The target was large ribosomal subunit protein eL38B from Schizosaccharomyces pombe: MPRQVTDIKLFLQLAHRGDATSARVKKNQNKAVKFKLRCSRYLYTLVVADAKKAEKLRQSLPPALTVTEVGKKA

The starting antibody Fv, numbered sequentially along each chain, was: VH: QVQLVQSGAEVKKPGASVKVSCKAFGYTFTDSDIHWVRQAPGQGLEWVGWIYPGNGKTRYAQKFQGRVTMTRDTSISTAYMELSRLRSDDTAVYYCARQDVRRDTFAFDYWGQGTMVTVSS VL: DIQMTQSPSSVSASVGDRVTIACQASQSTLFYLNWYQQRPGKAPQLLIYKDSILYSGVPSRFSGSGSGTDFTLTINSLQPEDFATYYCQQLVFYPYTFGGGTKLEIK

Computed backbone of the complex, before any changes:
């Protein structure tokens, strides 16, 4: 079930919940970065327009969360 | 109604291990994280770690890493915390508490009654 | 680690009084703050989550406020059942941490 989140604070709280299993990070051509977080019930999405804020968020994700960069080399 | 029921008090010697159980009632066990929190006599609350019963994934506070193991048995809706190489400063009441993963509460809404673990020589 | 410093560590008050309890985080970070009540000999109970939202069944005399590093729990018109220890909590940054507690005593 897709669900859009606009608040970084809420997204971080969801990422630390135990049912969060994975995240996908995709950098768009316009420098916006899309984060997708898989939880037991929903797929949460967050779009971060500022590349520097997006990198800080990526570094704040919990270490136990599997993070995949979409569209990057294997 | 939602209820967490814990196993009874334990008295242990230094160097031993203890395993505390937490049985969940009144909700689907895989719809929450189970956190473990301890409270030494006269002291505040200290987070030990969590387990997600849906897949068994765990996270422990660094000070307990290597000494704590959290497990669950979904067939009986029960979470366990095992703490090894006990020492006297592990004497505390150990609580289990749930965090609902279906709601964006981000808090421990139900707690077990607590299990006193006493470590003495 | 995020330290959660509560003040005062204890307070004496009378039934009907208004009491405020402070909680200060060591860093201004992106987390929600929770408040718990612990009566003597009992497990903690959730009072307030997401800084200011009352948990189901909690009387409206309880309120939470604050942002950044400074948060308060306010109890208007104290009742006999409110004499307990109160803890604040964050659960975003490992290890999850509670404040040291504020004991509210009847006088």
């Amino acid at each position: 079930m897709p669900r859009q989140v606009t608040d970084i604070k809420l997204f971080l709280q969801l990422a630390h919940r135990g049912d969060a299993t994975s995240a996908r990070v995709k950098k768009n051509q316009n420098k916006a970065v899309k984060f997708k977080l898989r939880c037991s019930r929903y797929l949460y999405t967050l779009v971060v327009a500022d590349a520097k804020k997006a990198e800080k968020l990526r570094q704040s994700l919990p270490p136990a969360l599997t993070v995949t960069e979409v569209g990057k080399k294997a | 109604q939602v209820q967490l029921v814990q196993s009874g008090a334990e008295v242990k010697k230094p160097g031993a291990s203890v395993k505390v159980s937490c049985k969940a009632f009144g909700y689907t066990f895989t719809d929450s994280d189970i956190h473990w929190v301890r409270q030494a006599p006269g002291q505040g609350l200290e987070w030990v770690g969590w387990i997600y019963p849906g897949n068994g994934k765990t996270r422990y506070a660094q000070k307990f890493q290597g000494r704590v193991t959290m497990t669950r048995d979904t067939s009986i809706s029960t979470a366990y915390m095992e703490l090894s190489r006990l020492r006297s400063d592990d004497t505390a009441v150990y609580y289990c508490a749930r965090q609902d993963v279906r709601r964006d509460t981000f808090a421990f809404d139900y707690w077990g009654q607590g299990t006193m673990v006493t470590v003495s020589s | 680690d995020i330290q959660m410093t509560q003040s005062p560590s204890s307070v004496s008050a009378s039934v009907g009084d208004r009491v405020t309890i402070a909680c200060q985080a060591s860093q201004s970070t992106l987390f929600y703050l929770n408040w718990y009540q612990q009566r003597p000999g009992k497990a903690p109970q959730l009072l307030i989550y997401k800084d200011s939202i009352l948990y189901s069944g909690v009387p409206s005399r309880f309120s939470g406020s604050g942002s950044g590093t400074d948060f308060t729990l306010t109890i208007n018109s104290l009742q006999p059942e409110d004499f307990a220890t109160y803890y604040c909590q964050q659960l975003v940054f490992y290890p999850y941490t509670f404040g040291g507690g504020t004991k509210l005593e009847i006088k």

Every structure and binding outcome here came from prediction, not measurement.

The first mutant carried light-chain V92N in CDR-L3, where valine lay against target Q13 and made a backbone hydrogen bond to H16. It was predicted to bind much like the starting design, which remained our reference. Asparagine added hydrogen bonds to target Q13 and the K9 backbone, but heavy-chain D104 lost its salt bridge to target R17, perhaps cancelling the gain.

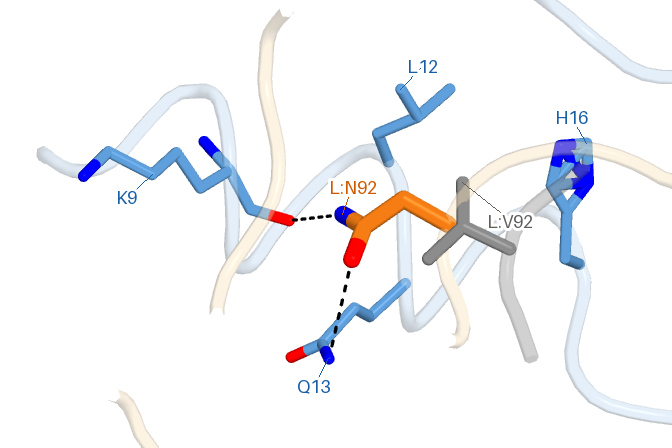
Light-chain V92N beside target K9, L12, Q13 and H16, with the old side chain gray, the new one orange and target residues blue. Throughout, dashed lines are the polar contacts of just the one model drawn; the description keeps to bonds found in a majority of the models.

Next came heavy-chain V101L and D104E in CDR-H3. The valine had rested on target R17 and D19, and the aspartate had paired with R17. The modelled complex was far tighter, and this mutant became the reference. Leucine kept valine's contacts, while glutamate switched partners, forming a salt bridge with target R3 and a hydrogen bond with Y44. Heavy-chain F106 also settled against target R17. Glutamate's extra reach plausibly helped, though neither mutation was tested alone.

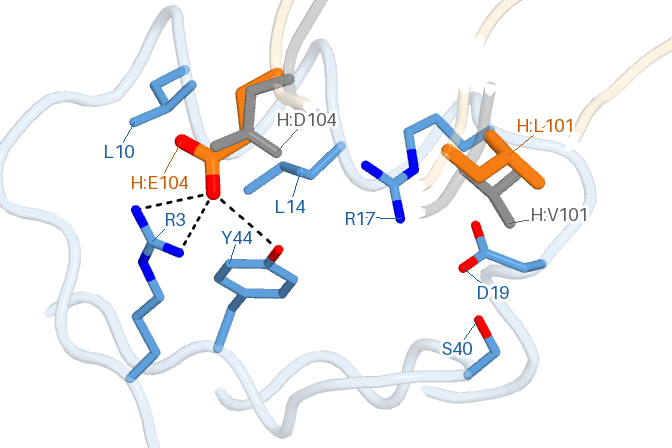
Heavy-chain V101L and D104E with target R3, R17, D19 and Y44.

In the same loop, heavy-chain L101R and R103Y replaced the leucine on target R17 and D19 and an arginine that grazed R17. With these mutations, the complex was expected to be far less stable, and they were dropped. The pose was too uncertain to read contacts from. A positive charge at position 101 may have repelled target R17, but the tyrosine could also have been responsible.

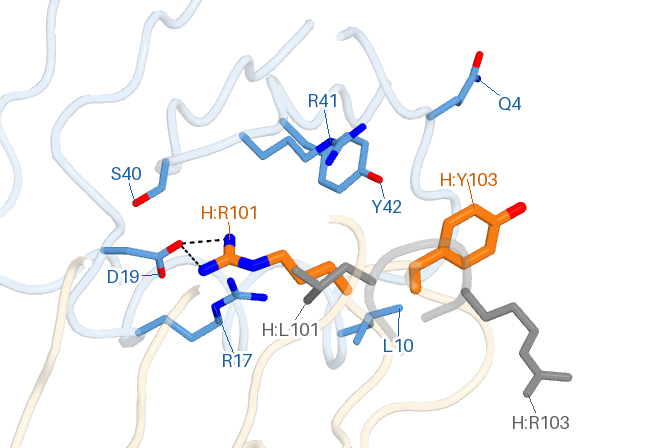
Heavy-chain L101R and R103Y near target R17, D19 and R41, with the old binder laid onto the new pose.

Light-chain F31K and V92T followed. F31, in CDR-L1, had brushed target K9 and Q13, while V92 met L12, Q13 and H16. So altered, the binder was predicted to engage about as readily as before, and the reference stood. Lysine found no lasting partner, and threonine held only target Q13. Light-chain Y32 lost contacts while heavy-chain E104 gained some, possibly an even trade.

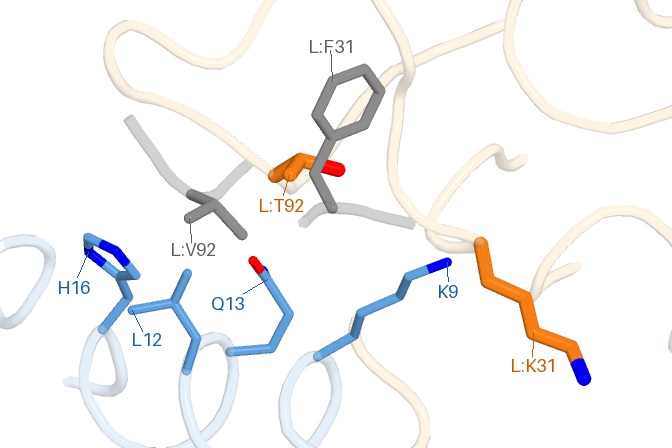
Light-chain F31K and V92T with target K9, L12, Q13 and H16.

Light-chain F31L then changed that same phenylalanine, at the fringe of target K9 and Q13, by itself. This mutant was predicted to bind less avidly and was set aside. The leucine's backbone hydrogen-bonded to target K9, but light-chain Y32 left target L10, and light-chain Y96 lost its bond to target H16. The ring may have helped position its neighbours, although the contacts did not explain why lysine had been tolerated.

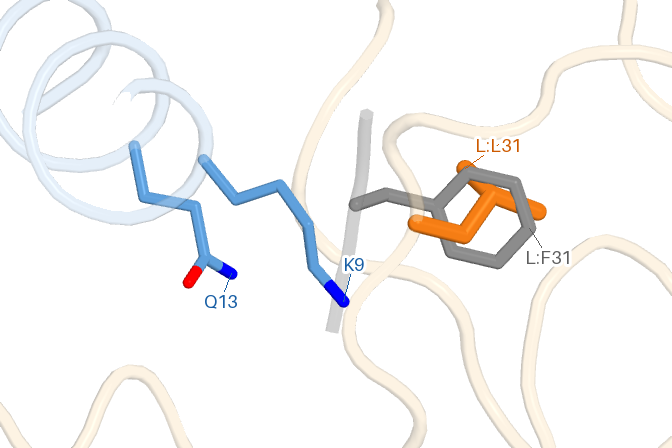
Light-chain F31L beside target K9 and Q13.

Light-chain L91S replaced a CDR-L3 leucine that only skimmed target Q13. The computed complex was looser, so leucine stayed. Serine touched Q13 just as faintly, but light-chain Y32 came away from target L10 and Q13, and light-chain D51 lost its salt bridge to target K9. The leucine's bulk probably supported the residues that made those contacts.

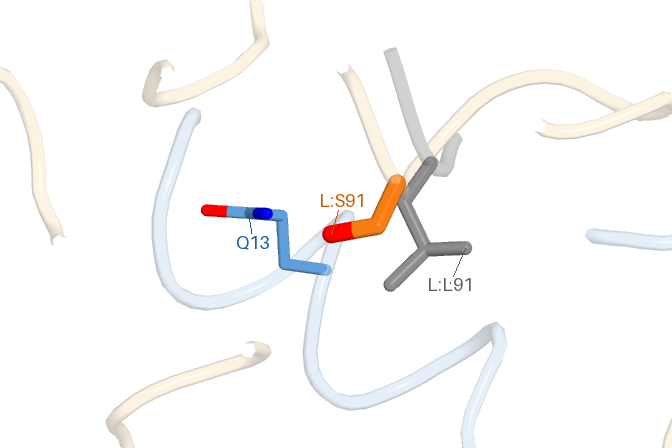
Light-chain L91S beside target Q13.

Further along that loop, light-chain Y96Q removed a tyrosine hydrogen-bonded to the backbone of target H16. With glutamine there, the complex was expected to be slightly more stable, and this became the reference. Glutamine had no consistent contact with the target, and nothing appeared elsewhere. The contacts left the gain unexplained, but the tyrosine's bond seemed dispensable.

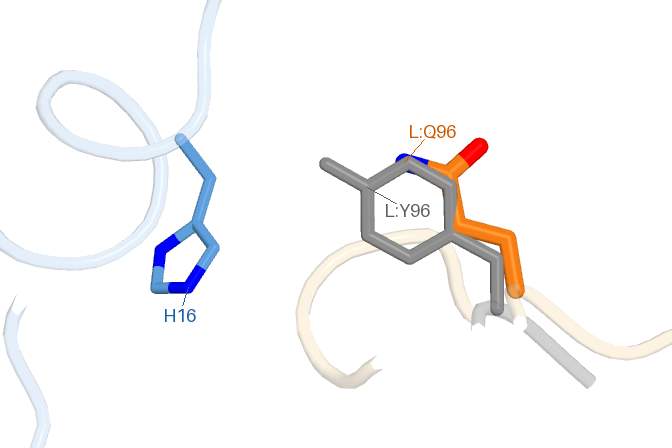
Light-chain Y96Q beside target H16.

Light-chain V92Y put a large ring where valine lay against target L12, Q13 and H16. The binder was predicted to engage about as before, and valine was retained. Tyrosine covered the same residues without the backbone hydrogen bond to H16, suggesting a site with room for quite different side chains.

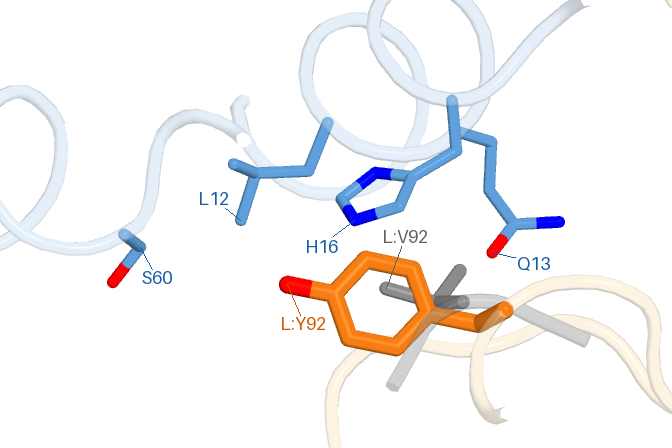
Light-chain V92Y with target L12, Q13, H16 and S60.

Heavy-chain R103M and E104S removed two charges from CDR-H3. The arginine's backbone had bonded to target R17, and the glutamate had held target R3 and Y44. The mutant was predicted to bind less avidly and was not kept. Those bonds all disappeared, leaving methionine grazing target R17 and serine grazing L10. Short, neutral serine presumably could not stand in for glutamate, though the pair did not separate the two effects.

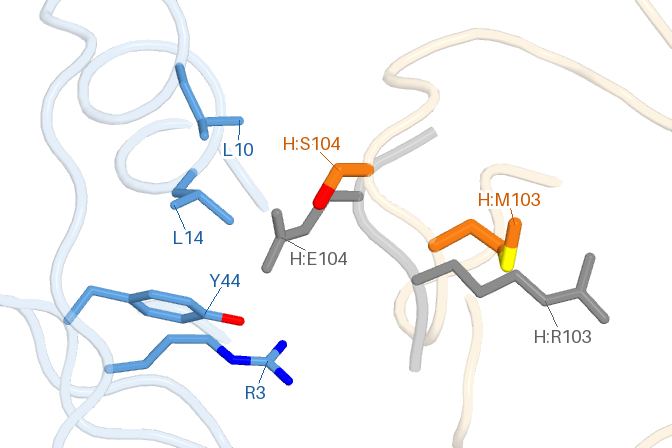
Heavy-chain R103M and E104S with target R3, L10, L14 and Y44.

In CDR-H2, heavy-chain K57R exchanged a lysine that lightly touched target A20, T21 and A64. The modelled complex was about as tight as the reference, which stayed in place. Arginine bonded to the target A20 backbone and leaned on T21, while light-chain V92 lost its packing against target H16. New contacts in one place did not guarantee a net gain.

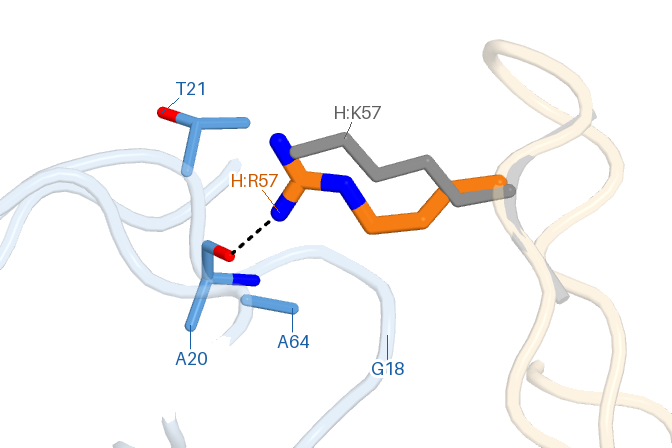
Heavy-chain K57R with target G18, A20, T21 and A64.

Heavy-chain P53G was then combined with light-chain F31L. The CDR-H2 proline had no regular target contact, and the phenylalanine still brushed target K9 and Q13. With both mutations, the complex was expected to be about as stable as before, and neither was adopted. Glycine stayed clear of the target, and leucine's contacts were faint. Heavy-chain K57 now engaged target G18, which may have offset a cost of F31L, although the reference had also changed since that mutation was tried alone.

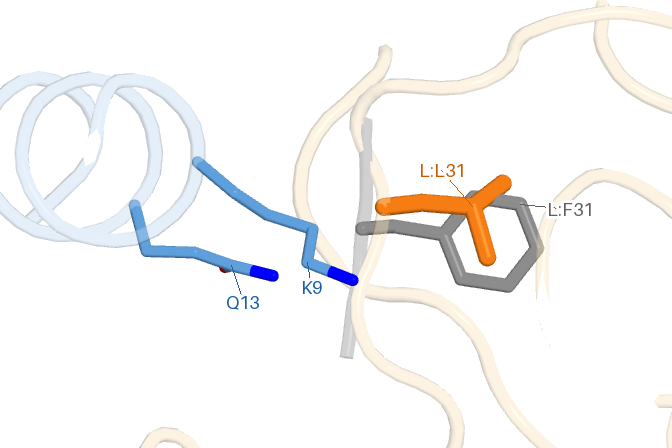
Light-chain F31L with target K9 and Q13.

Heavy-chain D33T altered the CDR-H1 aspartate that hydrogen-bonded to the backbone of target G18. The binder was now predicted to engage less readily, so aspartate remained. Threonine merely rested against G18, and added packing elsewhere did not compensate. The carboxylate was probably better placed to accept a hydrogen bond from that backbone.

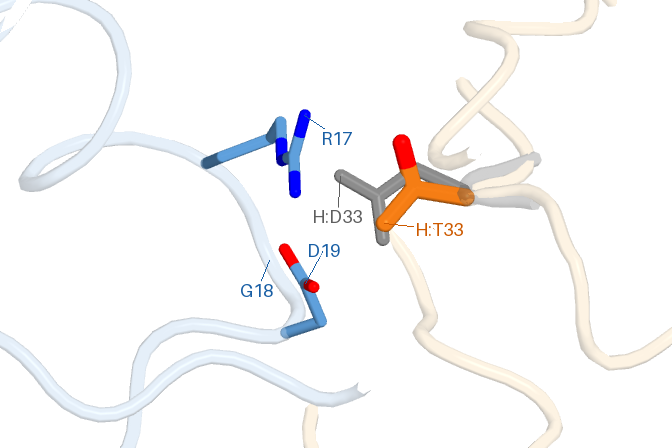
Heavy-chain D33T with target R17, G18 and D19.

Light-chain D51Q neutralized the CDR-L2 aspartate paired with target K9. This mutant was expected to bind less avidly and was discarded. Glutamine scarcely contacted the lysine, and light-chain V92 slipped off target L12. An amide cannot form a salt bridge, so the missing charge was the likely cause.

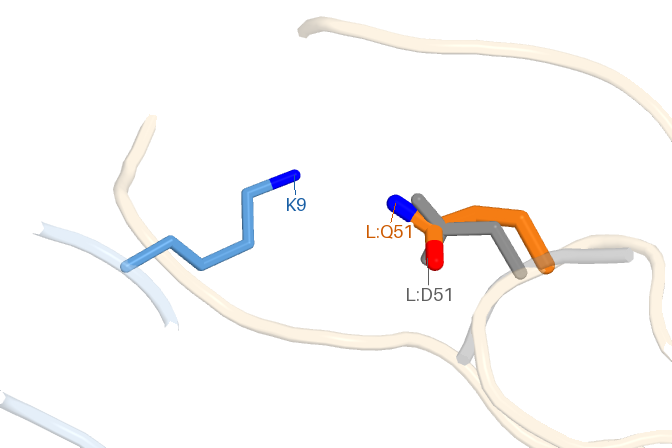
Light-chain D51Q beside target K9.

Light-chain F31L and V92N then appeared together, replacing the ring near target K9 and Q13 and the valine on L12, Q13 and H16. The predicted complex was slightly looser, and the reference held. Asparagine again bonded to target K9 and Q13, but the salt bridges to target R3 and K9 were lost, as was the backbone bond from heavy-chain R103 to target R17. Those losses may have outweighed the new bonds.

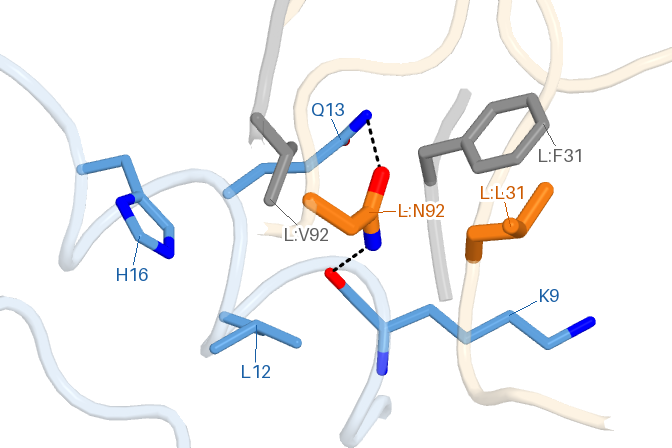
Light-chain F31L and V92N with target K9, L12, Q13 and H16.

Light-chain L30K changed a CDR-L1 leucine that lay on target K9 and bonded through its backbone to Q13. With lysine there, predicted stability was about the same, and leucine was kept. The bond to Q13 went, but packing on K9 persisted, perhaps because lysine's hydrocarbon stem could do leucine's job.

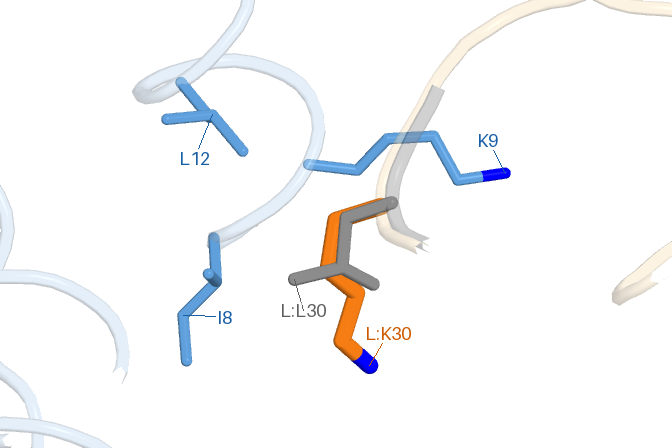
Light-chain L30K with target I8, K9 and L12.

Heavy-chain Y52N shrank a CDR-H2 tyrosine that covered target G18 and D19. The binder was predicted to engage slightly more readily and became the reference. Asparagine touched only G18, while heavy-chain N55 gained a hydrogen bond to that glycine's backbone. Removing the ring may have let the loop approach more closely.

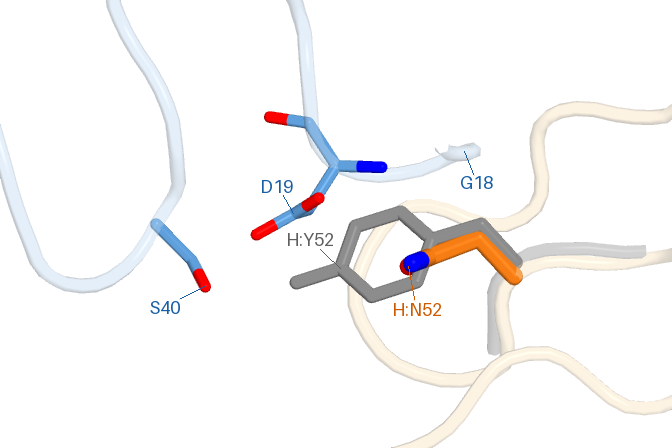
Heavy-chain Y52N with target G18, D19 and S40.

That mutant was the best overall, predicted to bind far better than the start. It carried heavy-chain Y52N, V101L and D104E, together with light-chain Y96Q.

Its sequence was: VH: QVQLVQSGAEVKKPGASVKVSCKAFGYTFTDSDIHWVRQAPGQGLEWVGWINPGNGKTRYAQKFQGRVTMTRDTSISTAYMELSRLRSDDTAVYYCARQDLRRETFAFDYWGQGTMVTVSS VL: DIQMTQSPSSVSASVGDRVTIACQASQSTLFYLNWYQQRPGKAPQLLIYKDSILYSGVPSRFSGSGSGTDFTLTINSLQPEDFATYYCQQLVFYPQTFGGGTKLEIK

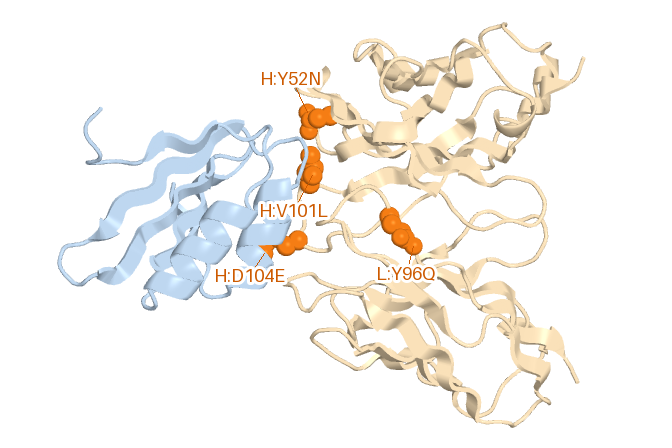
The whole final complex, with the target pale blue, the binder pale orange and side chains that differ from the start as orange spheres.

So what did this target want? The predictions favored acidic side chains within reach of its basic ones: glutamate at heavy-chain 104 for target R3 and nearby Y44, and aspartate at light-chain 51 for target K9. Around target G18, they favored compact polar residues, heavy-chain D33, N52 and N55, alongside the ring of heavy-chain W50. Hydrophobic packing came from heavy-chain L101 on target R17 and D19, and from heavy-chain F106 and light-chain Y32 on the target helix around L10 and Q13.

Light-chain positions 30 and 92 and heavy-chain 57 tolerated substitutions without benefit, and glutamine was slightly preferred to tyrosine at light-chain 96. The predictions argued against removing the interface carboxylates, combining arginine at heavy-chain 101 with tyrosine at 103, shrinking light-chain L91 to serine and, less consistently, putting leucine at light-chain 31. Extra hydrogen bonds did not help when an existing salt bridge was lost along the way.